# Fitting a minibinder to a Prevotella LTXXQ motif protein

The site on this Prevotella LTXXQ motif family protein posed a mixed chemical problem: exposed aromatic rings lay among acidic and basic side chains. Covering a ring shields it from water, but burying a neighboring charge is costly unless it finds a partner. The binder was an 83-residue helical miniprotein.

Target sequence: MLFFLFIAALTISAHEPQEEQKFSPEKFDAELHLFIINEAKLSPQEAAKFFPVYREMQNKQRGLYDRQRKLVTMTPNDESSCMKAIKERDDIDLEMKRIQKTYHERFLDLLPASKVYAVLKAEDKFYRHVFRRFNRNKPQFNWPQMQQQQRRGQQGNQK

Starting binder: MRLFGKELSDENEKIIKKEVPRFIRKVRRALSSGSSFDFDDILSDSAEIMDEIGIDDLSFFRNLVKFLLSIFENLKEESEEEQ

Backbone model:
Amino acid sequence: MLFFLFIAALTISAHEPQEEQKFSPEKFDAELHLFIINEAKLSPQEAAKFFPVYREMQNKQRGLYDRQRKLVTMTPNDESSCMKAIKERDDIDLEMKRIQKTYHERFLDLLPASKVYAVLKAEDKFYRHVFRRFNRNKPQFNWPQMQQQQRRGQQGNQK
Amino acid sequence: MRLFGKELSDENEKIIKKEVPRFIRKVRRALSSGSSFDFDDILSDSAEIMDEIGIDDLSFFRNLVKFLLSIFENLKEESEEEQ
């Protein structure tokens, strides 16, 4: 979660229902999109053109992750299931790269290349921040327990 | 097993084959009971899985988060369509 973006939003919004706005998957996407807008400095017009296409990419990736889920539950233990697993794992990897390439090219049709590059960097930065914030179970990494308690009291529950 | 372009050890494969179905059961339980499934639970589960498999790779973490999120979204859609 990007705490600094939420604080800026709170200073402007007077009627946000705090207890009912836990971090649902829908709220996660909204925070990612807001982070991209701010980091890549997208104007309202640029954002209005960009995010429908970005969401289309996300939907195609969701379908591919569902194929990955089905593959995870397989137990390849005969010739047929082994062949299926080999073909499917390769097809999934290729399709992910194809989706990325296709949509990066479509982003270039909508935004200057410098803004598209900033969008890709913003995505990376967002997940880097999330990873650092929620990687509590590693011995060498300490999350501030106070921050998590404060956030749960302000934003909803966190574990 | 190969996951997100990375070949997993036998030990890590066993962990994934345990943790993914466990996550699915958590989501289905929450959806059937009408409970809110907090996205922080998805992030916490993602981080816990990363710690168990010992992979310290941001790209893998990003894919794992997207993967679990996709599972949640698909199960939620299935639940709503069955109503």

All structures and binding outcomes here came from a predictive model, not from measurement. Each step changed several binder residues in the parent, the best design so far, so explanations are inferences and no change earns sole credit or blame.

## Step 1

R2->K, L3->A, D38->E and F67->L were predicted to destabilize the complex. In the binder's opening loop, lysine lost R2's salt bridges to target D90 and D93, and alanine lost target Q68. L67 kept the phenylalanine's partners, so the loop's release seemed the likelier cost. The parent stayed.

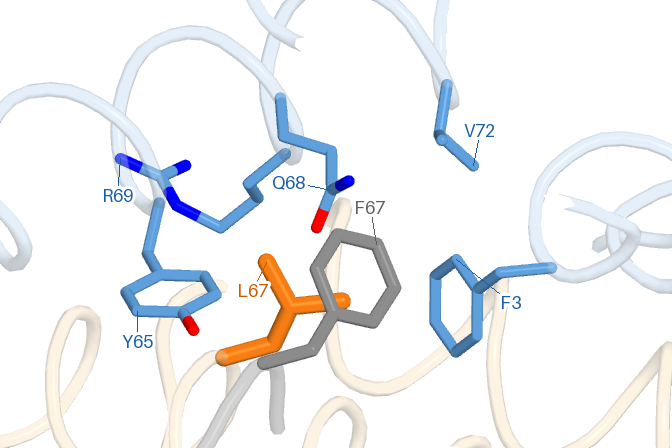
F67->L near target Y65, Q68 and R69, with the old side chain gray, the new one orange and target residues blue. These views use one predicted model apiece and draw its polar contacts as dashes; the text counts only contacts that most of the models share.

## Step 2

R2->K, G5->K, L43->M and F61->V gave a far poorer predicted binder and were dropped. No reliable placement emerged. L43 in helix 2 and F61 in helix 3 had covered target V130, F131 and F134, a hydrophobic patch that may have lost coverage.

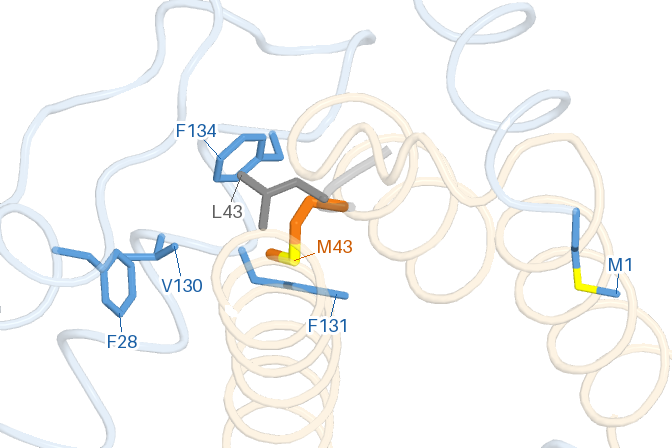
L43->M near target V130, F131 and F134.

## Step 3

For F39->D, L58->P, F61->W and R62->K, the predicted effect was neutral, leaving the parent in place. D39 gave up the old ring's packing against target F23 and F28. Perhaps in compensation, W61 retained the hydrophobic patch and hydrogen-bonded to target Y127's backbone, while K62 paired with target E123 and D124.

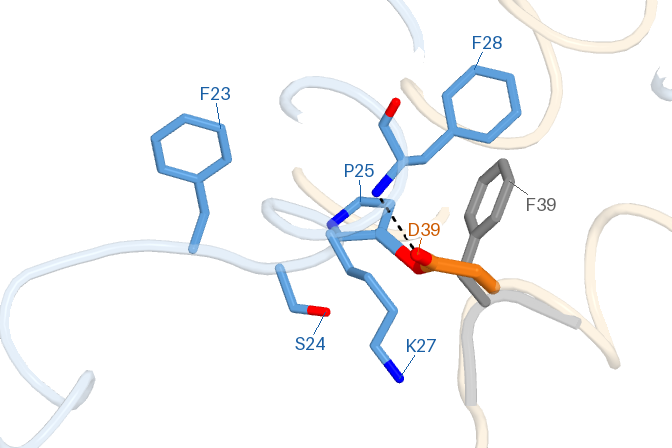
F39->D near target F23 and F28.

## Step 4

K66->V, S70->D, F72->Y and N74->E, all in helix 3, were computed to make little difference and were not kept. V66 retained target Y65 but lost Y127. Both new acids approached target D66, a repulsion that E74's salt bridge to target R69 may have offset.

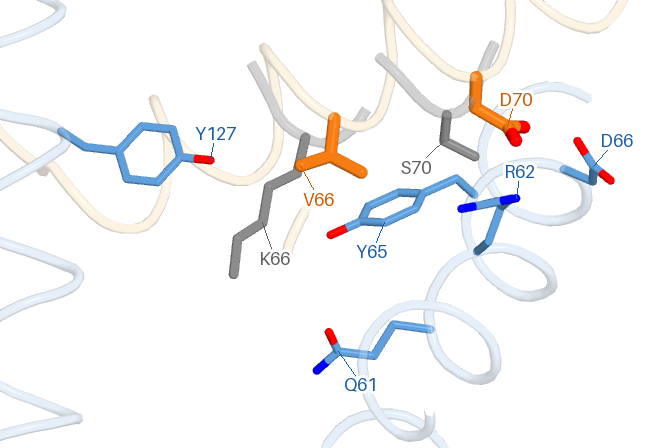
S70->D and K66->V near target R62, Y65, D66 and Y127.

## Step 5

D41->E, A47->L, F67->Y and F72->E left predicted binding about level, so the parent remained. In helix 2, leucine extended alanine's contact with target F134 to F131 and N135. Y67 and E72 kept their predecessors' partners. The added coverage brought no net gain.

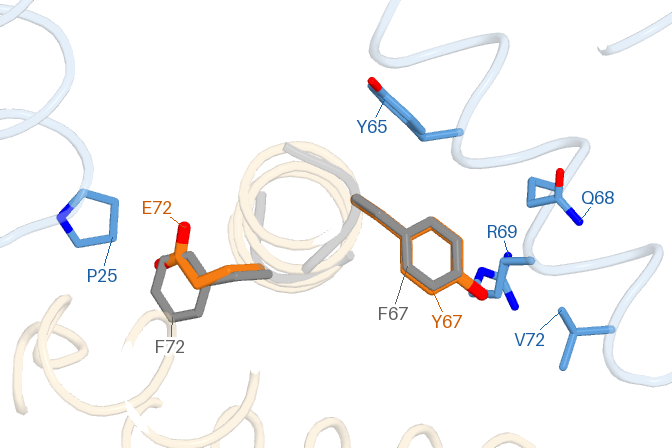
F67->Y and F72->E near target P25, Y65, Q68 and R69.

## Step 6

F4->G, K17->P, D40->M and K66->E were computed to be strongly unfavorable and were discarded. The model could not place this binder with confidence. Glycine removed a ring from target Y65, proline may have distorted helix 1 where K17 had bonded to target M74's backbone, and position 66 reversed charge.

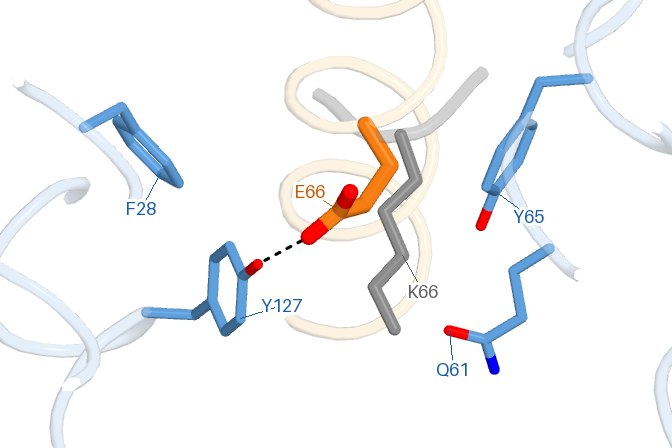
K66->E near target Y65 and Y127.

## Step 7

F39->E, K66->R, L69->F and N74->T were predicted to stabilize the complex, and this design became the parent. E39, in helix 2, traded contact with target F23 for a hydrogen bond to F28's backbone, despite nearby target E31. R66 kept target Y65 and gained a salt bridge to D29. F69 put a larger surface against target P25 and F28. Together these plausibly outweighed N74's lost hydrogen bonds to target R62 and D66.

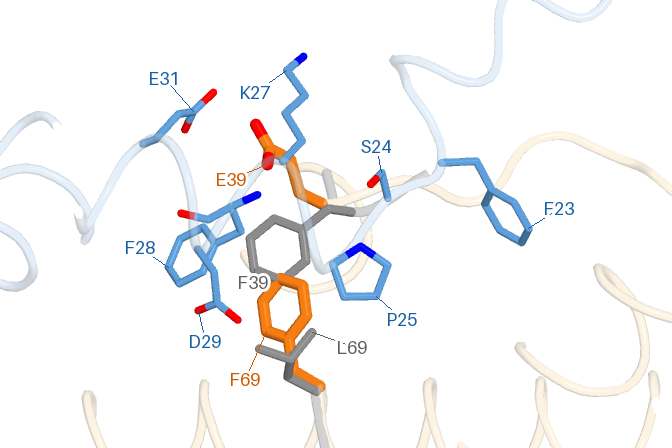
F39->E and L69->F near target P25, F28 and E31.

## Step 8

With K17->E, E39->F, R62->Q and R66->K, the binder was predicted to bind more weakly, and the parent stood. Hydrogen bonds to the backbone of target M74 and F28 disappeared, as did salt bridges to target D124 and D29. The remaining packing apparently could not replace them.

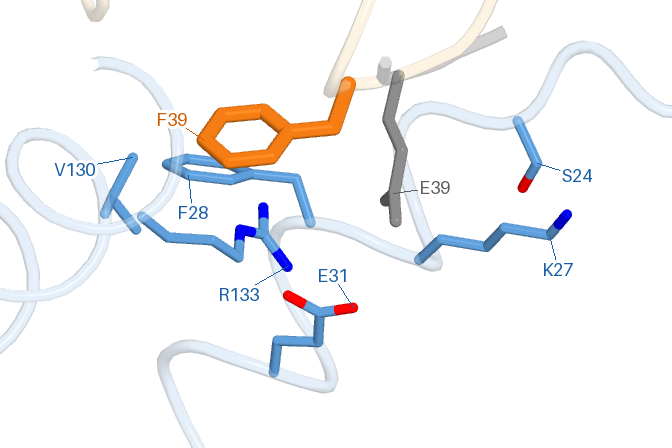
E39->F near target K27, F28 and E31.

## Step 9

R2->Y, F4->S, L43->A and A47->S had a strongly negative predicted effect and were rejected. No dependable complex was modelled. The changes removed the charge facing target D90 and D93 and reduced the nonpolar surface facing target Y65 and F134.

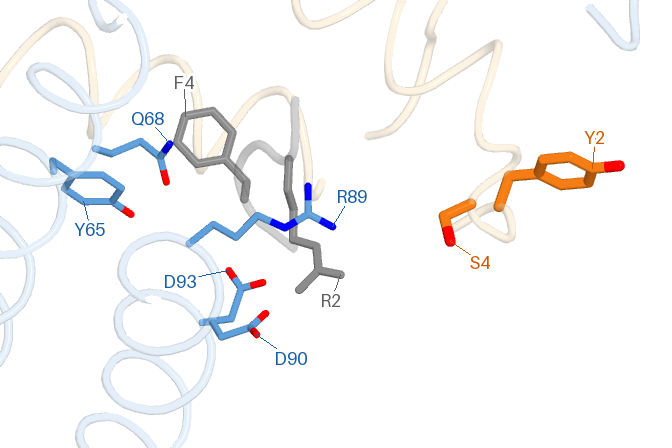
R2->Y and F4->S, overlaid on the parent's pose, near target Y65, D90 and D93.

## Step 10

F4->K, R62->Q, E73->L and T74->R were predicted to destabilize the complex greatly and were set aside. The binder moved, and K4, L73 and R74 found no lasting partners. Neutralizing positions 62 and 73 removed salt bridges to target D124 and R62, which may have held helix 3 in register.

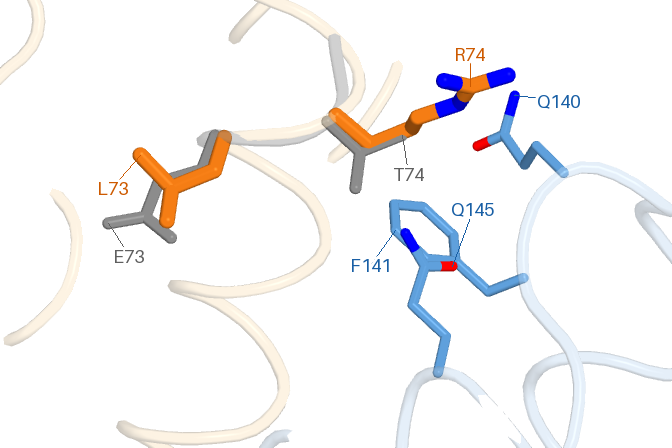
T74->R and E73->L, with the parent overlaid on the new pose, near target Q140, F141 and Q145.

## Step 11

K17->I, E39->D, F67->R and F69->L made a much poorer predicted binder, which was not retained. I17 and D39 lost the hydrogen bonds to the target's backbone. R67 kept only target Y65, losing Q68 and R69; a positive charge probably suited that arginine's neighborhood poorly.

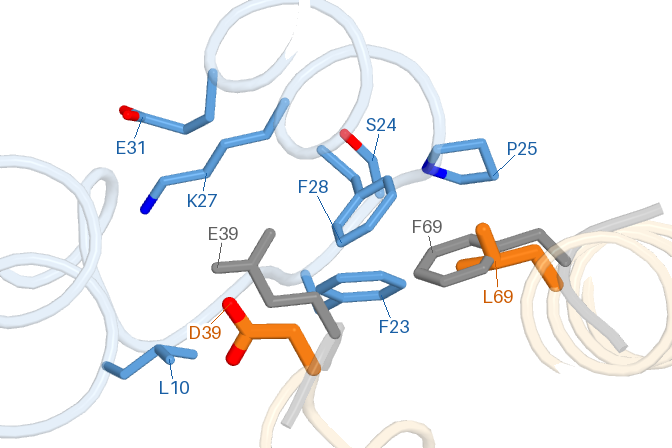
E39->D and F69->L near target F23, P25 and F28.

## Step 12

The predicted effect of E39->D, L58->K, R62->K and S70->N was negligible, and the parent was kept. The shorter acid again missed target F28's backbone, and K58 lost leucine's packing against target Y127 and R128. N70's hydrogen bonds to target R62 and D66 may have compensated, while K62 paired with target E123.

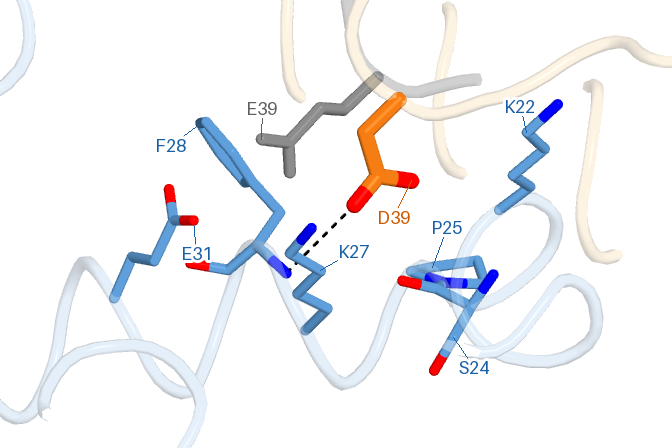
E39->D near target S24 and F28.

## Step 13

R2->F, L58->F, F72->M and E73->G were computed to be unfavorable and were abandoned. F2 still lay against target R89 but could form no salt bridges, and G73 lost target P25 and R62. F58 reached target F131, apparently too little to repay those losses.

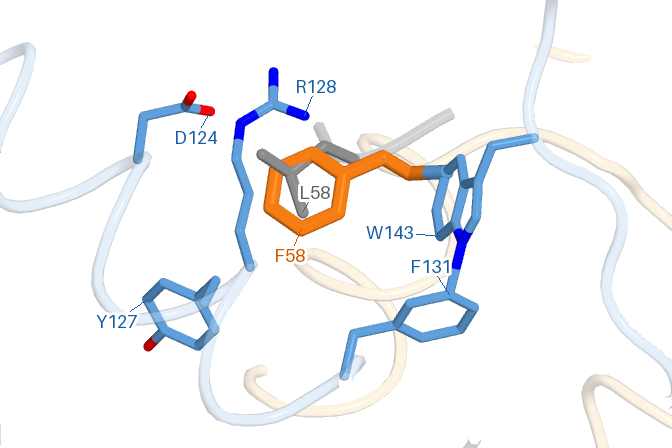
L58->F near target Y127, R128 and F131.

## Step 14

After F4->M, S44->I, R62->L and R66->L, the binder was predicted to bind far more weakly, so the parent held. It docked differently, with the new leucines against target L34, I37 and N38. Losing the charges that had paired with target D124 and D29 may have let helix 3 wander.

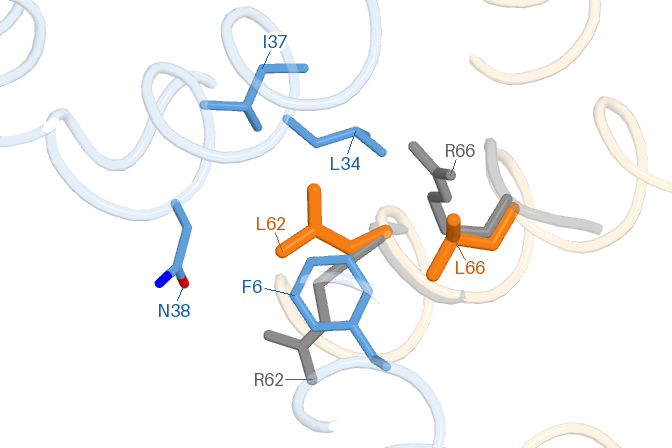
R62->L and R66->L, with the parent overlaid on the new pose, near target L34, I37 and N38.

## Step 15

E7->Q, V65->L, F69->V and I71->V were computed to be roughly neutral and were not adopted. Q7 lost the salt bridge to target R89. The helix 3 replacements stayed nonpolar and still covered target F28, Y127 and R69, suggesting some latitude in size.

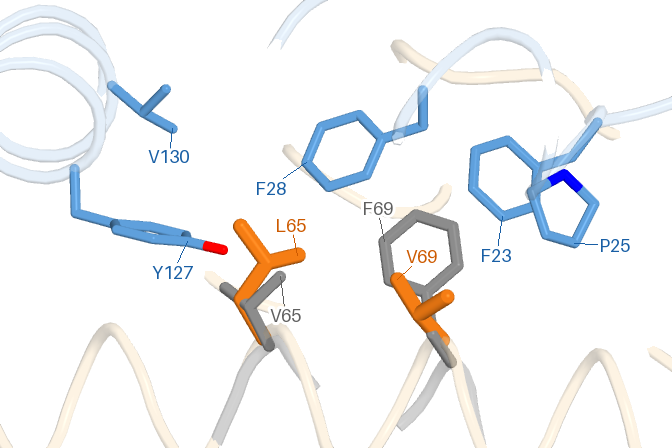
F69->V and V65->L near target F23, F28 and Y127.

## Step 16

L3->Q, I16->Q, F61->L and F69->Y were computed to be highly unfavorable and went no further. The binder's position was uncertain. Polar groups replaced nonpolar ones that had faced target Q68, V72 and F28, and position 61 lost its ring, any of which could have mattered.

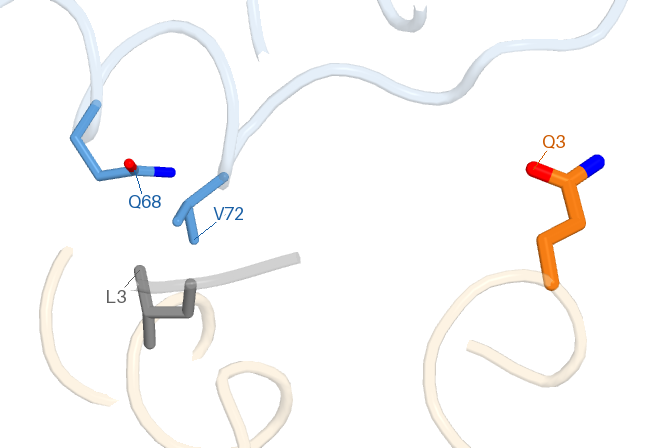
L3->Q, overlaid on the parent's pose, near target Q68 and V72.

## Step 17

P21->F, A47->V, R62->K and F72->K yielded a better predicted binder, which became the parent. F21 gave helix 1 a contact with target T73 that proline had lacked. V47 spread from target F134 to F131 and N135, though leucine had done likewise in step 5 without net benefit. K62 switched from target D124 to E123, while K72 left target F23 and only grazed S24. The broader nonpolar coverage plausibly helped.

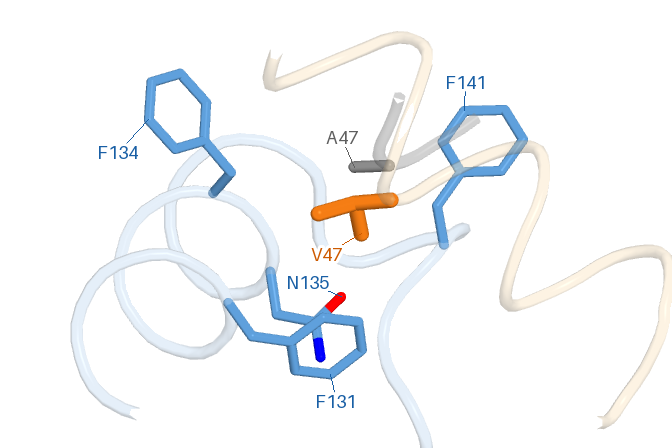
A47->V near target F131, F134 and N135.

## Step 18

L3->P, E39->D, D51->E and F61->H were predicted to destabilize the complex severely and were not carried forward. D39 lost glutamate's hydrogen bonds to the backbone of target E26, K27 and F28. The more polar H61 kept target F131 but lost Y127 and V130, and P3 scarcely reached target Q68. These losses probably compounded as the binder slid.

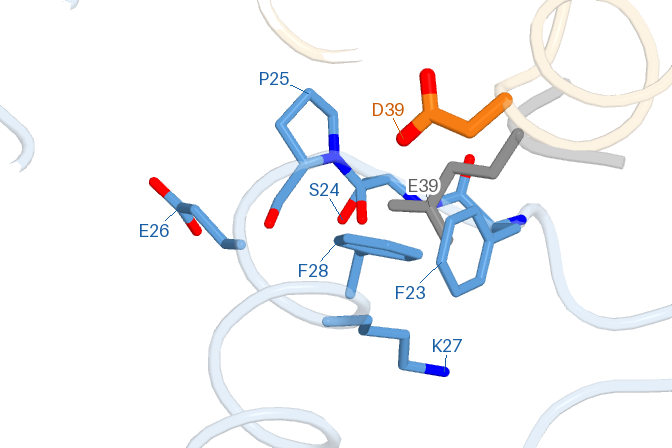
E39->D near target E26, K27 and F28.

## The resulting design

The best design came from step 17. It combined F39->E, K66->R, L69->F and N74->T with P21->F, A47->V, R62->K and F72->K, and was a better predicted binder than the start, with a confidently modelled interface.

Final binder: MRLFGKELSDENEKIIKKEVFRFIRKVRRALSSGSSFDEDDILSDSVEIMDEIGIDDLSFFKNLVRFLFSIKETLKEESEEEQ

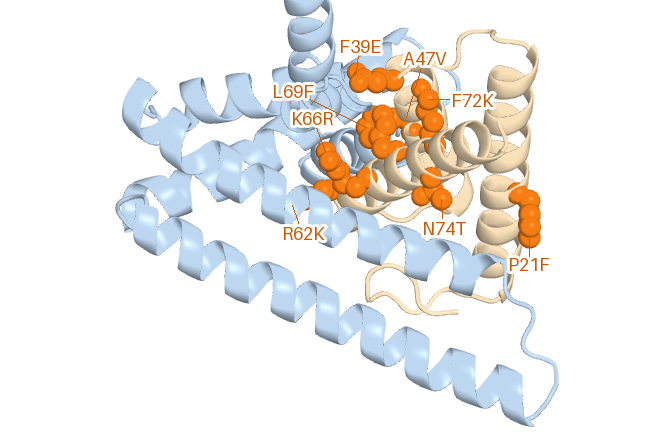
The final complex, with the target pale blue, the binder pale orange and side chains differing from the start as orange spheres.

## What this target wants

These preferences rest on grouped changes. The predictions favored a hydrophobic core: leucine at binder position 43, valine at 47 and a large aromatic at 61, covering target V130, F131 and F134. They also favored nonpolar residues at 65 and 69 against target F28, an aromatic at 67 beside target Y65, and phenylalanine at 21 against target T73.

Around that core, they favored complementary polar groups: lysine or arginine at binder position 62 for target E123 or D124, arginine at 66 for target D29, and glutamate at 73 beside target R62. Binder E39 and K17 supplied hydrogen bonds to the target's backbone. Position 72 accepted varied side chains.

The predictions argued against disturbing binder R2, L3 and F4, since every variant that altered this stretch fared worse. The same held for replacing K17, L43 or E73, removing the charge at 62, or putting a smaller side chain at 61.